The binder covers a mixed surface on a DUF3846 domain-containing protein from Christensenella: a helix, a strand and several loops, where aromatic and aliphatic side chains lie among acidic ones. The binder is a nanobody, numbered sequentially rather than by an antibody scheme. Every structure and every change in binding described here is computed, not measured.

Target: MGKINVLKIEPMKTPHMIEIEDSLESLQHEVGGYIEATYPFDDYVGIICNEEGKINGLPLNRAIYNEVGEMADIIAGDFLVVGLGDEDFISLNSEYAAKYSKLFQCPEQFIKIGGKISVIRNDAVAIPIPREMPMEENEPEL

Starting nanobody: EVQLVESGGGVVQPGGSLRLSCVASRIPFRVSVMAWYRQTPGNQRDWLATIKYDDRKEYADSVKGRFTVSRDNAKNTVYLQMNSLRPEDTALYYCRDDSQKYWGQGTLVTVSS

A model of the two together, with the target as the first chain:
């Protein structure tokens, strides 16, 4: 019985780490249905999401951007970031947990204007830069 | 690195059968979506069949009823059983990991009349 630590990203929430069993049933439970595994990053990590999330009308959660900053995908519903072993999923190491927590830190809202989907990032979830902070302590992490 | 190795291609008479195999390594096979494609010279690769990690299957109309895709997760292997083969089934057959978008090298099937 192996347990792994993975990052969970929910619509309109900041990411958080969870511990799950390394099993198909646990992955399906966390995303609420049949899973889809995708690998949009160069790092040894994968995204586990609901295979039918868009079709079933789950809330749009986060956009995935390619290395030139173009939107490559939009993920619907809860999703996980997992570490990749040789032929299995493994816990995210501390470096990747921090990296992808920061990457997905700001929830996004998606609205349809004139047949196009636009993204509004919810800066209320990000820690704002206080205008009155001392200079050596006011560099926010983004 | 991911490797997909197809085998089982060869020469067969019309009406015959072949079973293709694809052995995958260094992928999370138990959550993979695997597929078979084929290609004739000068054409794009045509999708034939898809099999998901839980054995859900889809087929192109051109092969439905004649081809069967299956998988053995213990062996990291996907199969394509091809029955009632026709000369137009002559092609290079590819295995693909649709989850990671990796292609195999292909195995040649020739149906000679």
């Amino acid at each position: 019985m192996g347990k792994i630590n993975v990052l969970k990203i929910e619509p309109m929430k900041t990411p958080h780490m969870i511990e799950i069993e390394d099993s198909l049933e646990s992955l399906q439970h966390e995303v609420g249905g049949y899973i889809e595994a995708t690998y949009p990053f160069d790092d040894y990590v994968g995204i586990i999401c609901n295979e039918e999330g868009k079709i079933n009308g789950l809330p749009l959660n986060r956009a995935i951007y390619n290395e030139v900053g173009e939107m490559a995908d939009i993920i619907a519903g809860d999703f996980l970031v997992v570490g990749l072993g040789d032929e299995d999923f493994i816990s995210l190491n501390s470096e990747y947990a921090a990296k992808y927590s920061k990457l997905f830190q700001c929830p996004e809202q998606f609205i349809k204007i004139g047949g196009k989907i636009s993204v509004i990032r919810n800066d209320a979830v990000a820690i704002p830069i206080p205008r009155e902070m001392p200079m050596e302590e006011n560099e926010p992490e983004l | 690195e991911v490797q997909l190795v197809e085998s089982g291609g060869g020469v067969v008479q019309p009406g015959g059968s072949l079973r293709l195999s694809c052995v995958a390594s260094r992928i999370p096979f138990r959550v993979s979506v695997m597929a078979w494609y084929r290609q004739t010279p000068g054409n794009q690769r045509d999708w034939l069949a898809t099999i998901k990690y839980d054995d859900r299957k889809e087929y192109a109309d051109s092969v439905k009823g004649r081809f069967t895709v299956s998988r053995d997760n213990a062996k990291n292997t996907v199969y394509l059983q091809m029955n009632s083969l026709r000369p137009e089934d002559t092609a290079l057959y590819y295995c693909r990991d649709d989850s990671q978008k990796y292609w195999g090298q292909g195995t040649l099937v020739t149906v000679s009349s």

Each mutant is made from, and compared with, the best design so far, called the parent.

## Y53->F/R56->K/Q100->R

In CDR2, the binder's Y53 rests against target L24 and I35 and hydrogen-bonds to the I35 backbone, while R56 lies on target Y34 and forms a salt bridge with E51. In CDR3, Q100 touches target Y39. With all three changed, is the predicted hold any different?

Yes, it is far weaker, and the mutant cannot be placed reliably. Losing the tyrosine hydroxyl may matter, but no change is isolated.

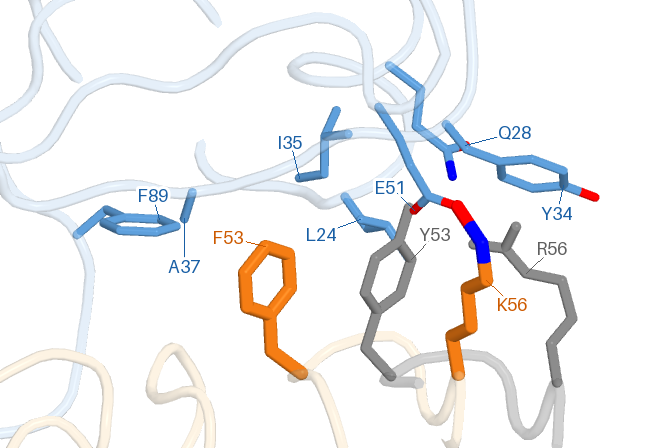
Y53->F/R56->K near target L24, Y34, I35 and E51, with old side chains gray, new ones orange and target residues blue. Here and below, any dashes link polar atoms that lie close in one sampled model; the description keeps to bonds found in a majority of the models.

## Y53->L

Where should a mutant rank if only Y53, the partner of target L24 and I35, becomes leucine?

Far below the parent in predicted binding, with no dependable pose. Leucine is hydrophobic but has neither ring nor hydroxyl, so a greasy side chain alone seems insufficient.

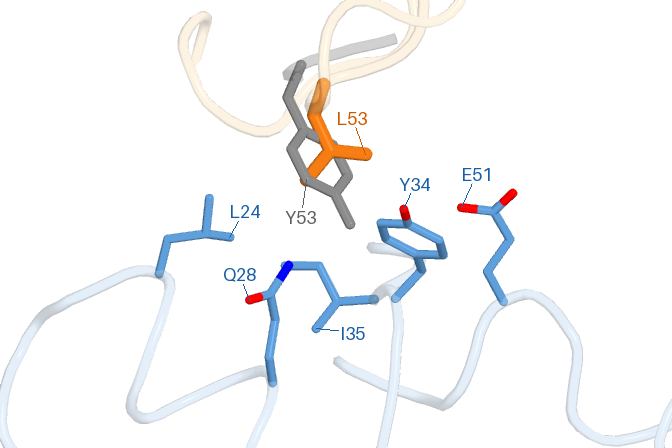
Y53->L laid onto the parent's pose, near target L24, Y34 and I35.

## R30->N/D54->G

The binder's R30, in CDR1, pairs with target D22, and D54, in CDR2, only grazes target Y34. Does changing both weaken the interaction?

Yes, the prediction is plainly weaker, and the pose is uncertain. Asparagine cannot form the salt bridge and glycine may loosen the loop; either could contribute.

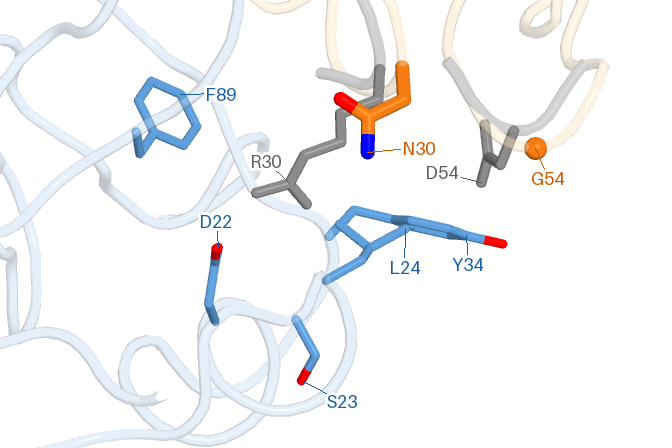
R30->N/D54->G near target D22, L24 and Y34.

## V31->E/R56->H

V31, in CDR1, sits against target I35 and F89, and R56 engages target Y34 and E51. Does this mutant hold on differently?

Yes, it is predicted to lose much of its hold, and no convincing pose emerges. Glutamate would put charge against hydrophobic residues, and histidine is short and mostly neutral, so both are suspect.

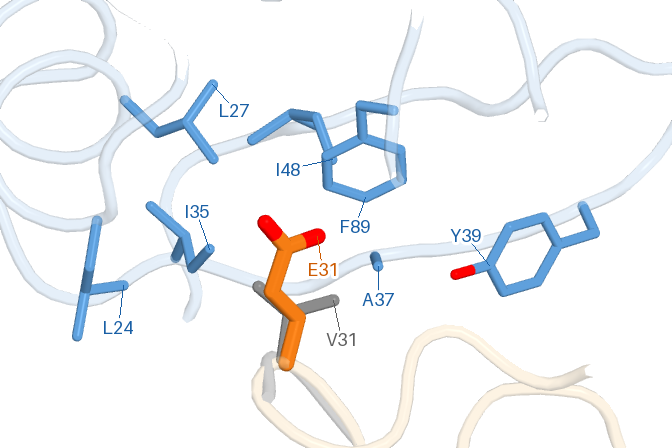
V31->E laid onto the parent's pose, near target I35, A37 and F89.

## R30->T

How does the binder rank when threonine replaces R30, the partner of target D22?

Below the parent in predicted binding. T30 makes no lasting contact, probably because it is too short to replace the salt bridge with anything.

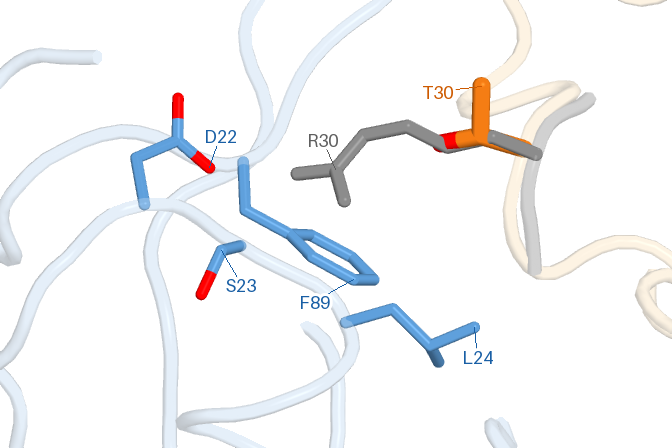
R30->T near target D22, S23, L24 and F89.

## Y53->G/Q100->H

Y53 engages target L24 and I35, and Q100 touches target Y39. Do glycine and histidine weaken the interaction?

Yes, greatly, by prediction, and the placement is unreliable. Removing the whole tyrosine side chain is a likely cause, though histidine's share is unknown.

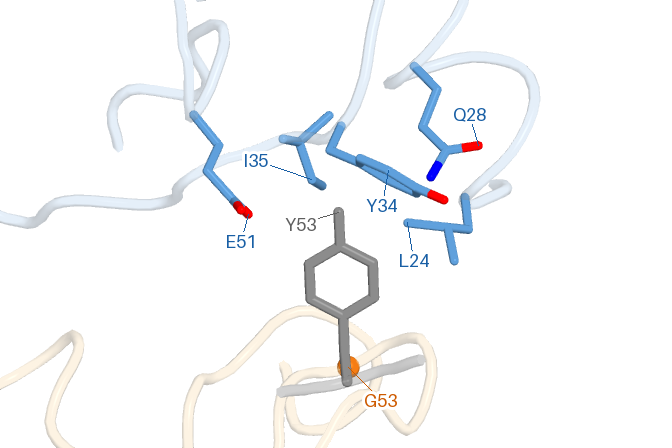
Y53->G near target L24, Y34 and I35.

## P28->I

The binder's P28, in CDR1, leans on target F89. Does isoleucine alter the hold?

Yes, it is predicted to hold better, and this mutant becomes the parent. I28 spreads across target E87, D88 and F89, and R30 gains a salt bridge with target D88. The larger, branched side chain probably fits this loop more fully.

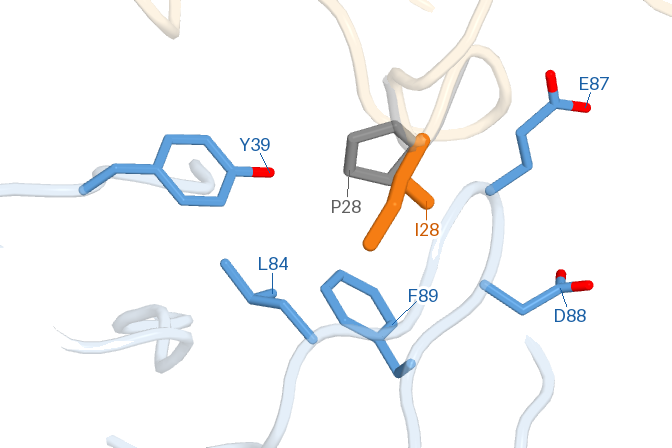
P28->I near target E87, D88 and F89.

## R30->M

R30 now pairs with target D22 and D88 and touches F89. Where does a methionine mutant rank?

Level with the parent in predicted binding, so arginine stays. M30 gives up the salt bridges but lies against target S23, L24 and F89. A long side chain can apparently compensate through packing, as threonine could not.

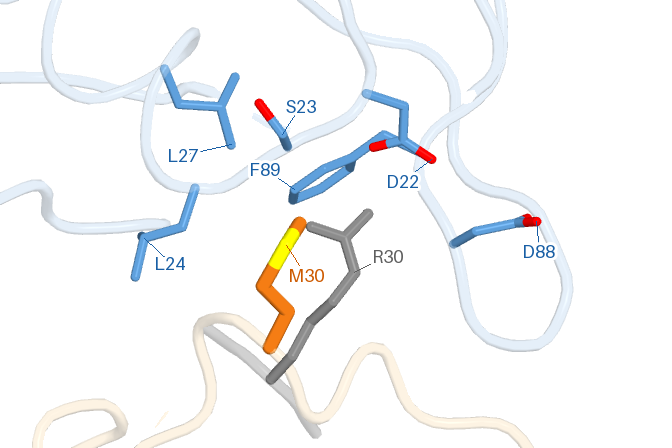
R30->M near target D22, S23, L24, D88 and F89.

## R26->Y/S99->N

In this parent, CDR1's R26 makes a backbone hydrogen bond to target E87, and CDR3's S99 brushes target A37 and Y39. Do these changes weaken the interaction?

No, it is predicted to tighten, and both are carried forward. Y26 keeps the hydrogen bond and rests on target D86. N99 hydrogen-bonds to the target's A37 backbone and meets Y39. Either gain could explain the result.

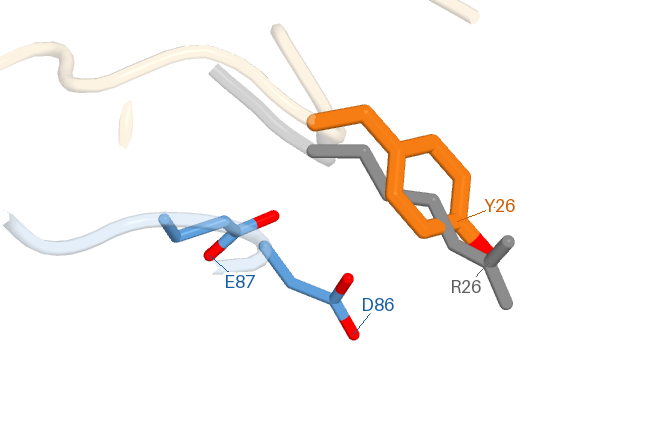
R26->Y near target D86 and E87.

## Y26->R/D54->Y/Q100->R

Y26 contacts target D86 and E87, D54 skims target Y34, and Q100 touches target Y39. Does this mutant hold on differently?

Yes, the modelled hold improves, making it the parent. R26 forms a salt bridge with target D86 and keeps the E87 bond, Y54 covers target L24 and Y34, and R100 stays against Y39. Y53 adds contact with target Y34 and a hydrogen bond to Q28, while R30 loses target D88 and V31 loses A37. More aromatic packing and positive charge plausibly suit this acidic target, but credit cannot be divided.

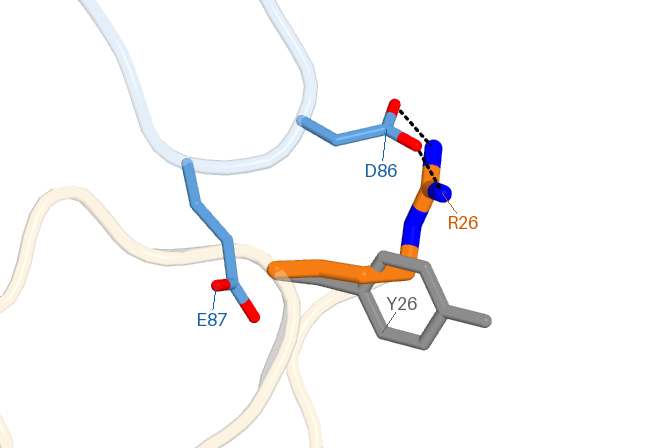
Y26->R near target D86 and E87.

## R26->N

R26 binds target D86 and E87. How does asparagine rank in its place?

Far below the parent in predicted binding. N26 keeps no stable contact, and Y53 slips off target Y34, although R30 regains D88. Arginine and tyrosine can both reach target D86, which suggests that length matters.

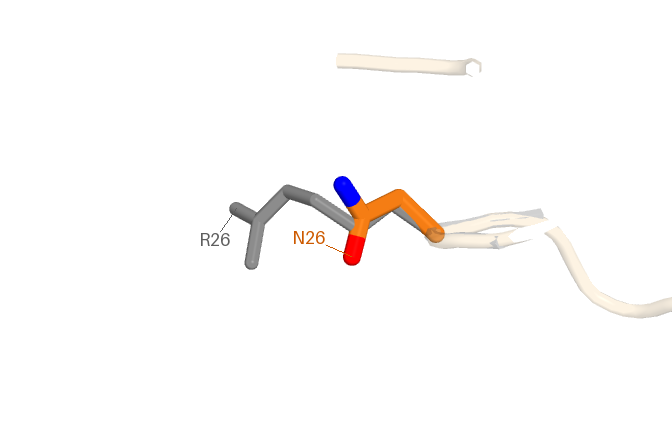
R26->N with the parent laid onto the new pose, where no target residue is near enough to draw.

## I28->F/Y53->F/N99->M

I28 covers target E87 to F89. Y53 lies on target L24, Y34 and I35, hydrogen-bonding to Q28 and I35, while N99 engages target A37 and Y39. Does changing all three weaken the interaction?

Yes, severely in the prediction, leaving no trustworthy pose. Two hydrogen-bonding groups disappear, and F28 may be too bulky.

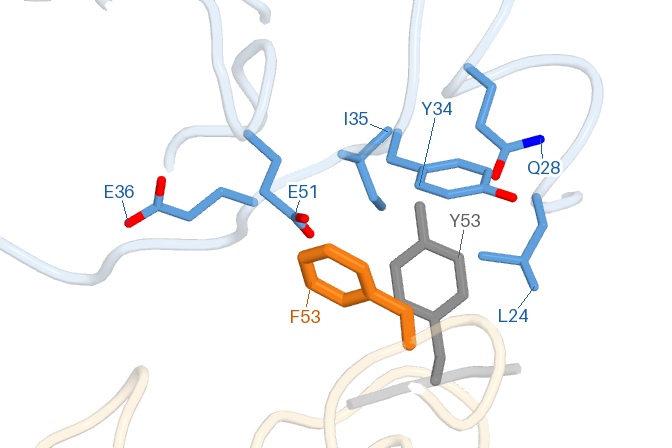
Y53->F laid onto the parent's pose, near target L24, Q28, Y34 and I35.

## I27->N/R30->S/R100->D

CDR1's I27 grazes target D86 and E87, R30 pairs with target D22, and R100 rests on target Y39. Is this mutant's hold any different?

Yes, it is expected to be much poorer, and the pose is unresolved. Removing two positive charges and adding a negative one probably suits an acidic surface badly.

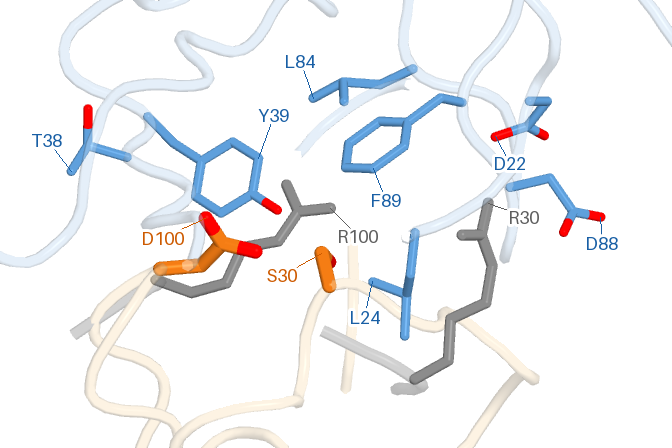
R30->S/R100->D laid onto the parent's pose, near target D22, Y39 and D88.

## R30->P

Where does the binder rank with proline replacing R30, which pairs with target D22?

Far below the parent in predicted binding, without a credible pose. Proline lacks the reach of arginine or methionine and may also distort CDR1.

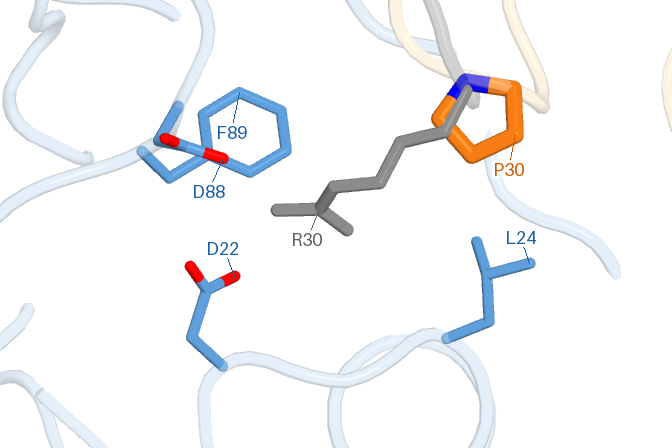
R30->P laid onto the parent's pose, near target D22, L24, D88 and F89.

## I27->E/Y53->H/R56->L

I27 brushes target D86 and E87, Y53 engages target L24, Q28, Y34 and I35, and R56 meets target Y34 and E51. Do these changes weaken the interaction?

Yes, the computed loss is large and the placement doubtful. E27 may repel the acidic loop, H53 is shorter than tyrosine, and L56 cannot form a salt bridge.

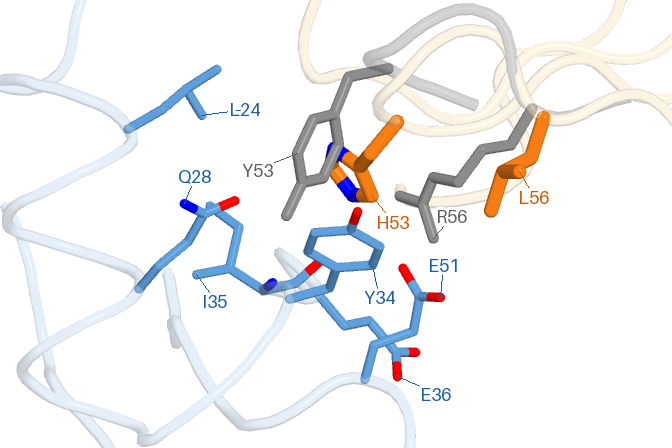
Y53->H/R56->L laid onto the parent's pose, near target Q28, Y34, I35 and E51.

## R26->A/I27->M/Y53->F

R26 binds target D86 and E87, I27 skims them, and Y53 hydrogen-bonds to target Q28 and I35. Does the hold change?

Yes, it is predicted to fall sharply, with no settled pose. Alanine's short reach and the missing hydroxyl are both plausible causes.

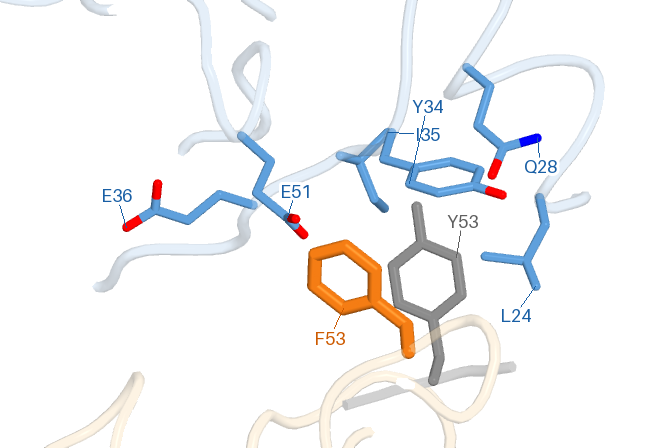
Y53->F laid onto the parent's pose, near target L24, Q28, Y34 and I35.

## I27->A/R56->S

I27 lightly touches target D86 and E87, and R56 engages target Y34 and E51. How does shortening both rank?

Far below the parent in predicted binding, and the pose is uncertain. Serine probably cannot reach either partner, though I27 may also help shape CDR1.

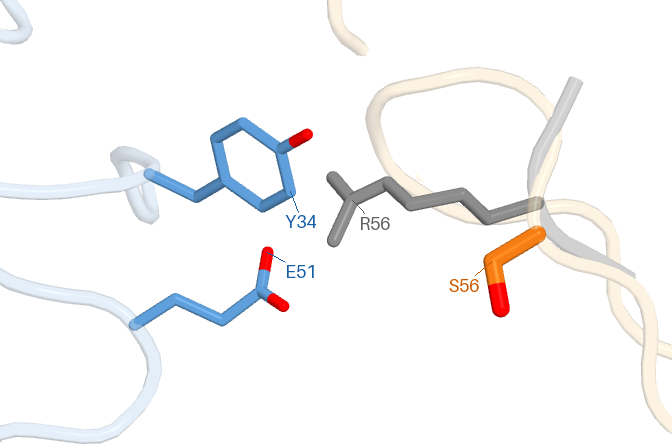
R56->S laid onto the parent's pose, near target Y34 and E51.

## I28->N/R30->E/Y54->F

I28 covers target E87 to F89, R30 pairs with target D22, and Y54 lies on target L24 and Y34. Does this mutant weaken the interaction?

Yes, markedly, by prediction, and it cannot be positioned reliably. E30 would face a like charge and N28 offers less hydrophobic surface; the effect of F54 is unknown.

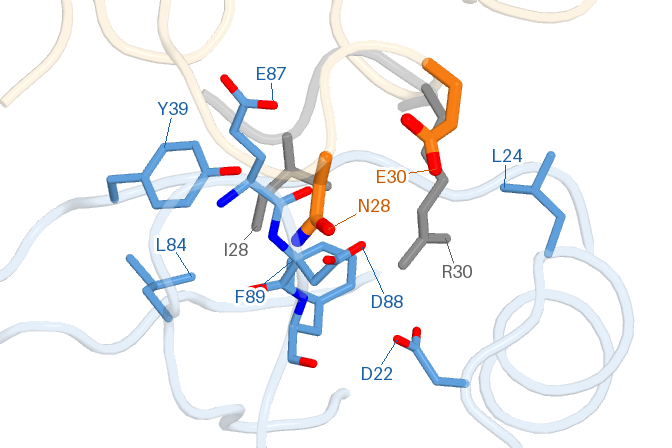
I28->N/R30->E laid onto the parent's pose, near target D22, E87, D88 and F89.

## What the target asks for

The best design carries P28->I/D54->Y/S99->N/Q100->R. It is predicted to bind far better than the start, with a confidently modelled interface.

Final nanobody: EVQLVESGGGVVQPGGSLRLSCVASRIIFRVSVMAWYRQTPGNQRDWLATIKYYDRKEYADSVKGRFTVSRDNAKNTVYLQMNSLRPEDTALYYCRDDNRKYWGQGTLVTVSS

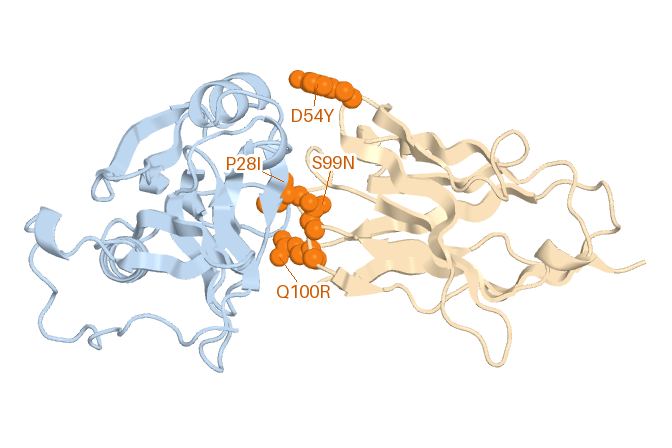
The final complex, with the target pale blue, the binder pale orange and side chains that differ from the start as orange spheres.

The predictions favor a hydrophobic center ringed by positive charge. In that center, binder Y53 combines packing with hydrogen bonds to target Q28 and I35, and every mutant replacing it fares much worse. I28 and V31 cover target F89, with isoleucine preferred to proline at 28. Y54 on target L24 and Y34, and N99 and R100 beside target Y39, are supported only in combination with other changes.

Around the edge, binder R26 and R30 pair with target D86 and D22, while K52 and R56 meet E51 and N76 hydrogen-bonds to E87. Reach seems at least as important as charge at 26 and 30, where tyrosine and methionine, respectively, are tolerated.

The predictions argue against short side chains at 26 or 30, proline at 30 and giving up Y53. Less firmly, since these changes never come alone, they also discourage replacing R56 or adding acidic residues to the binding face.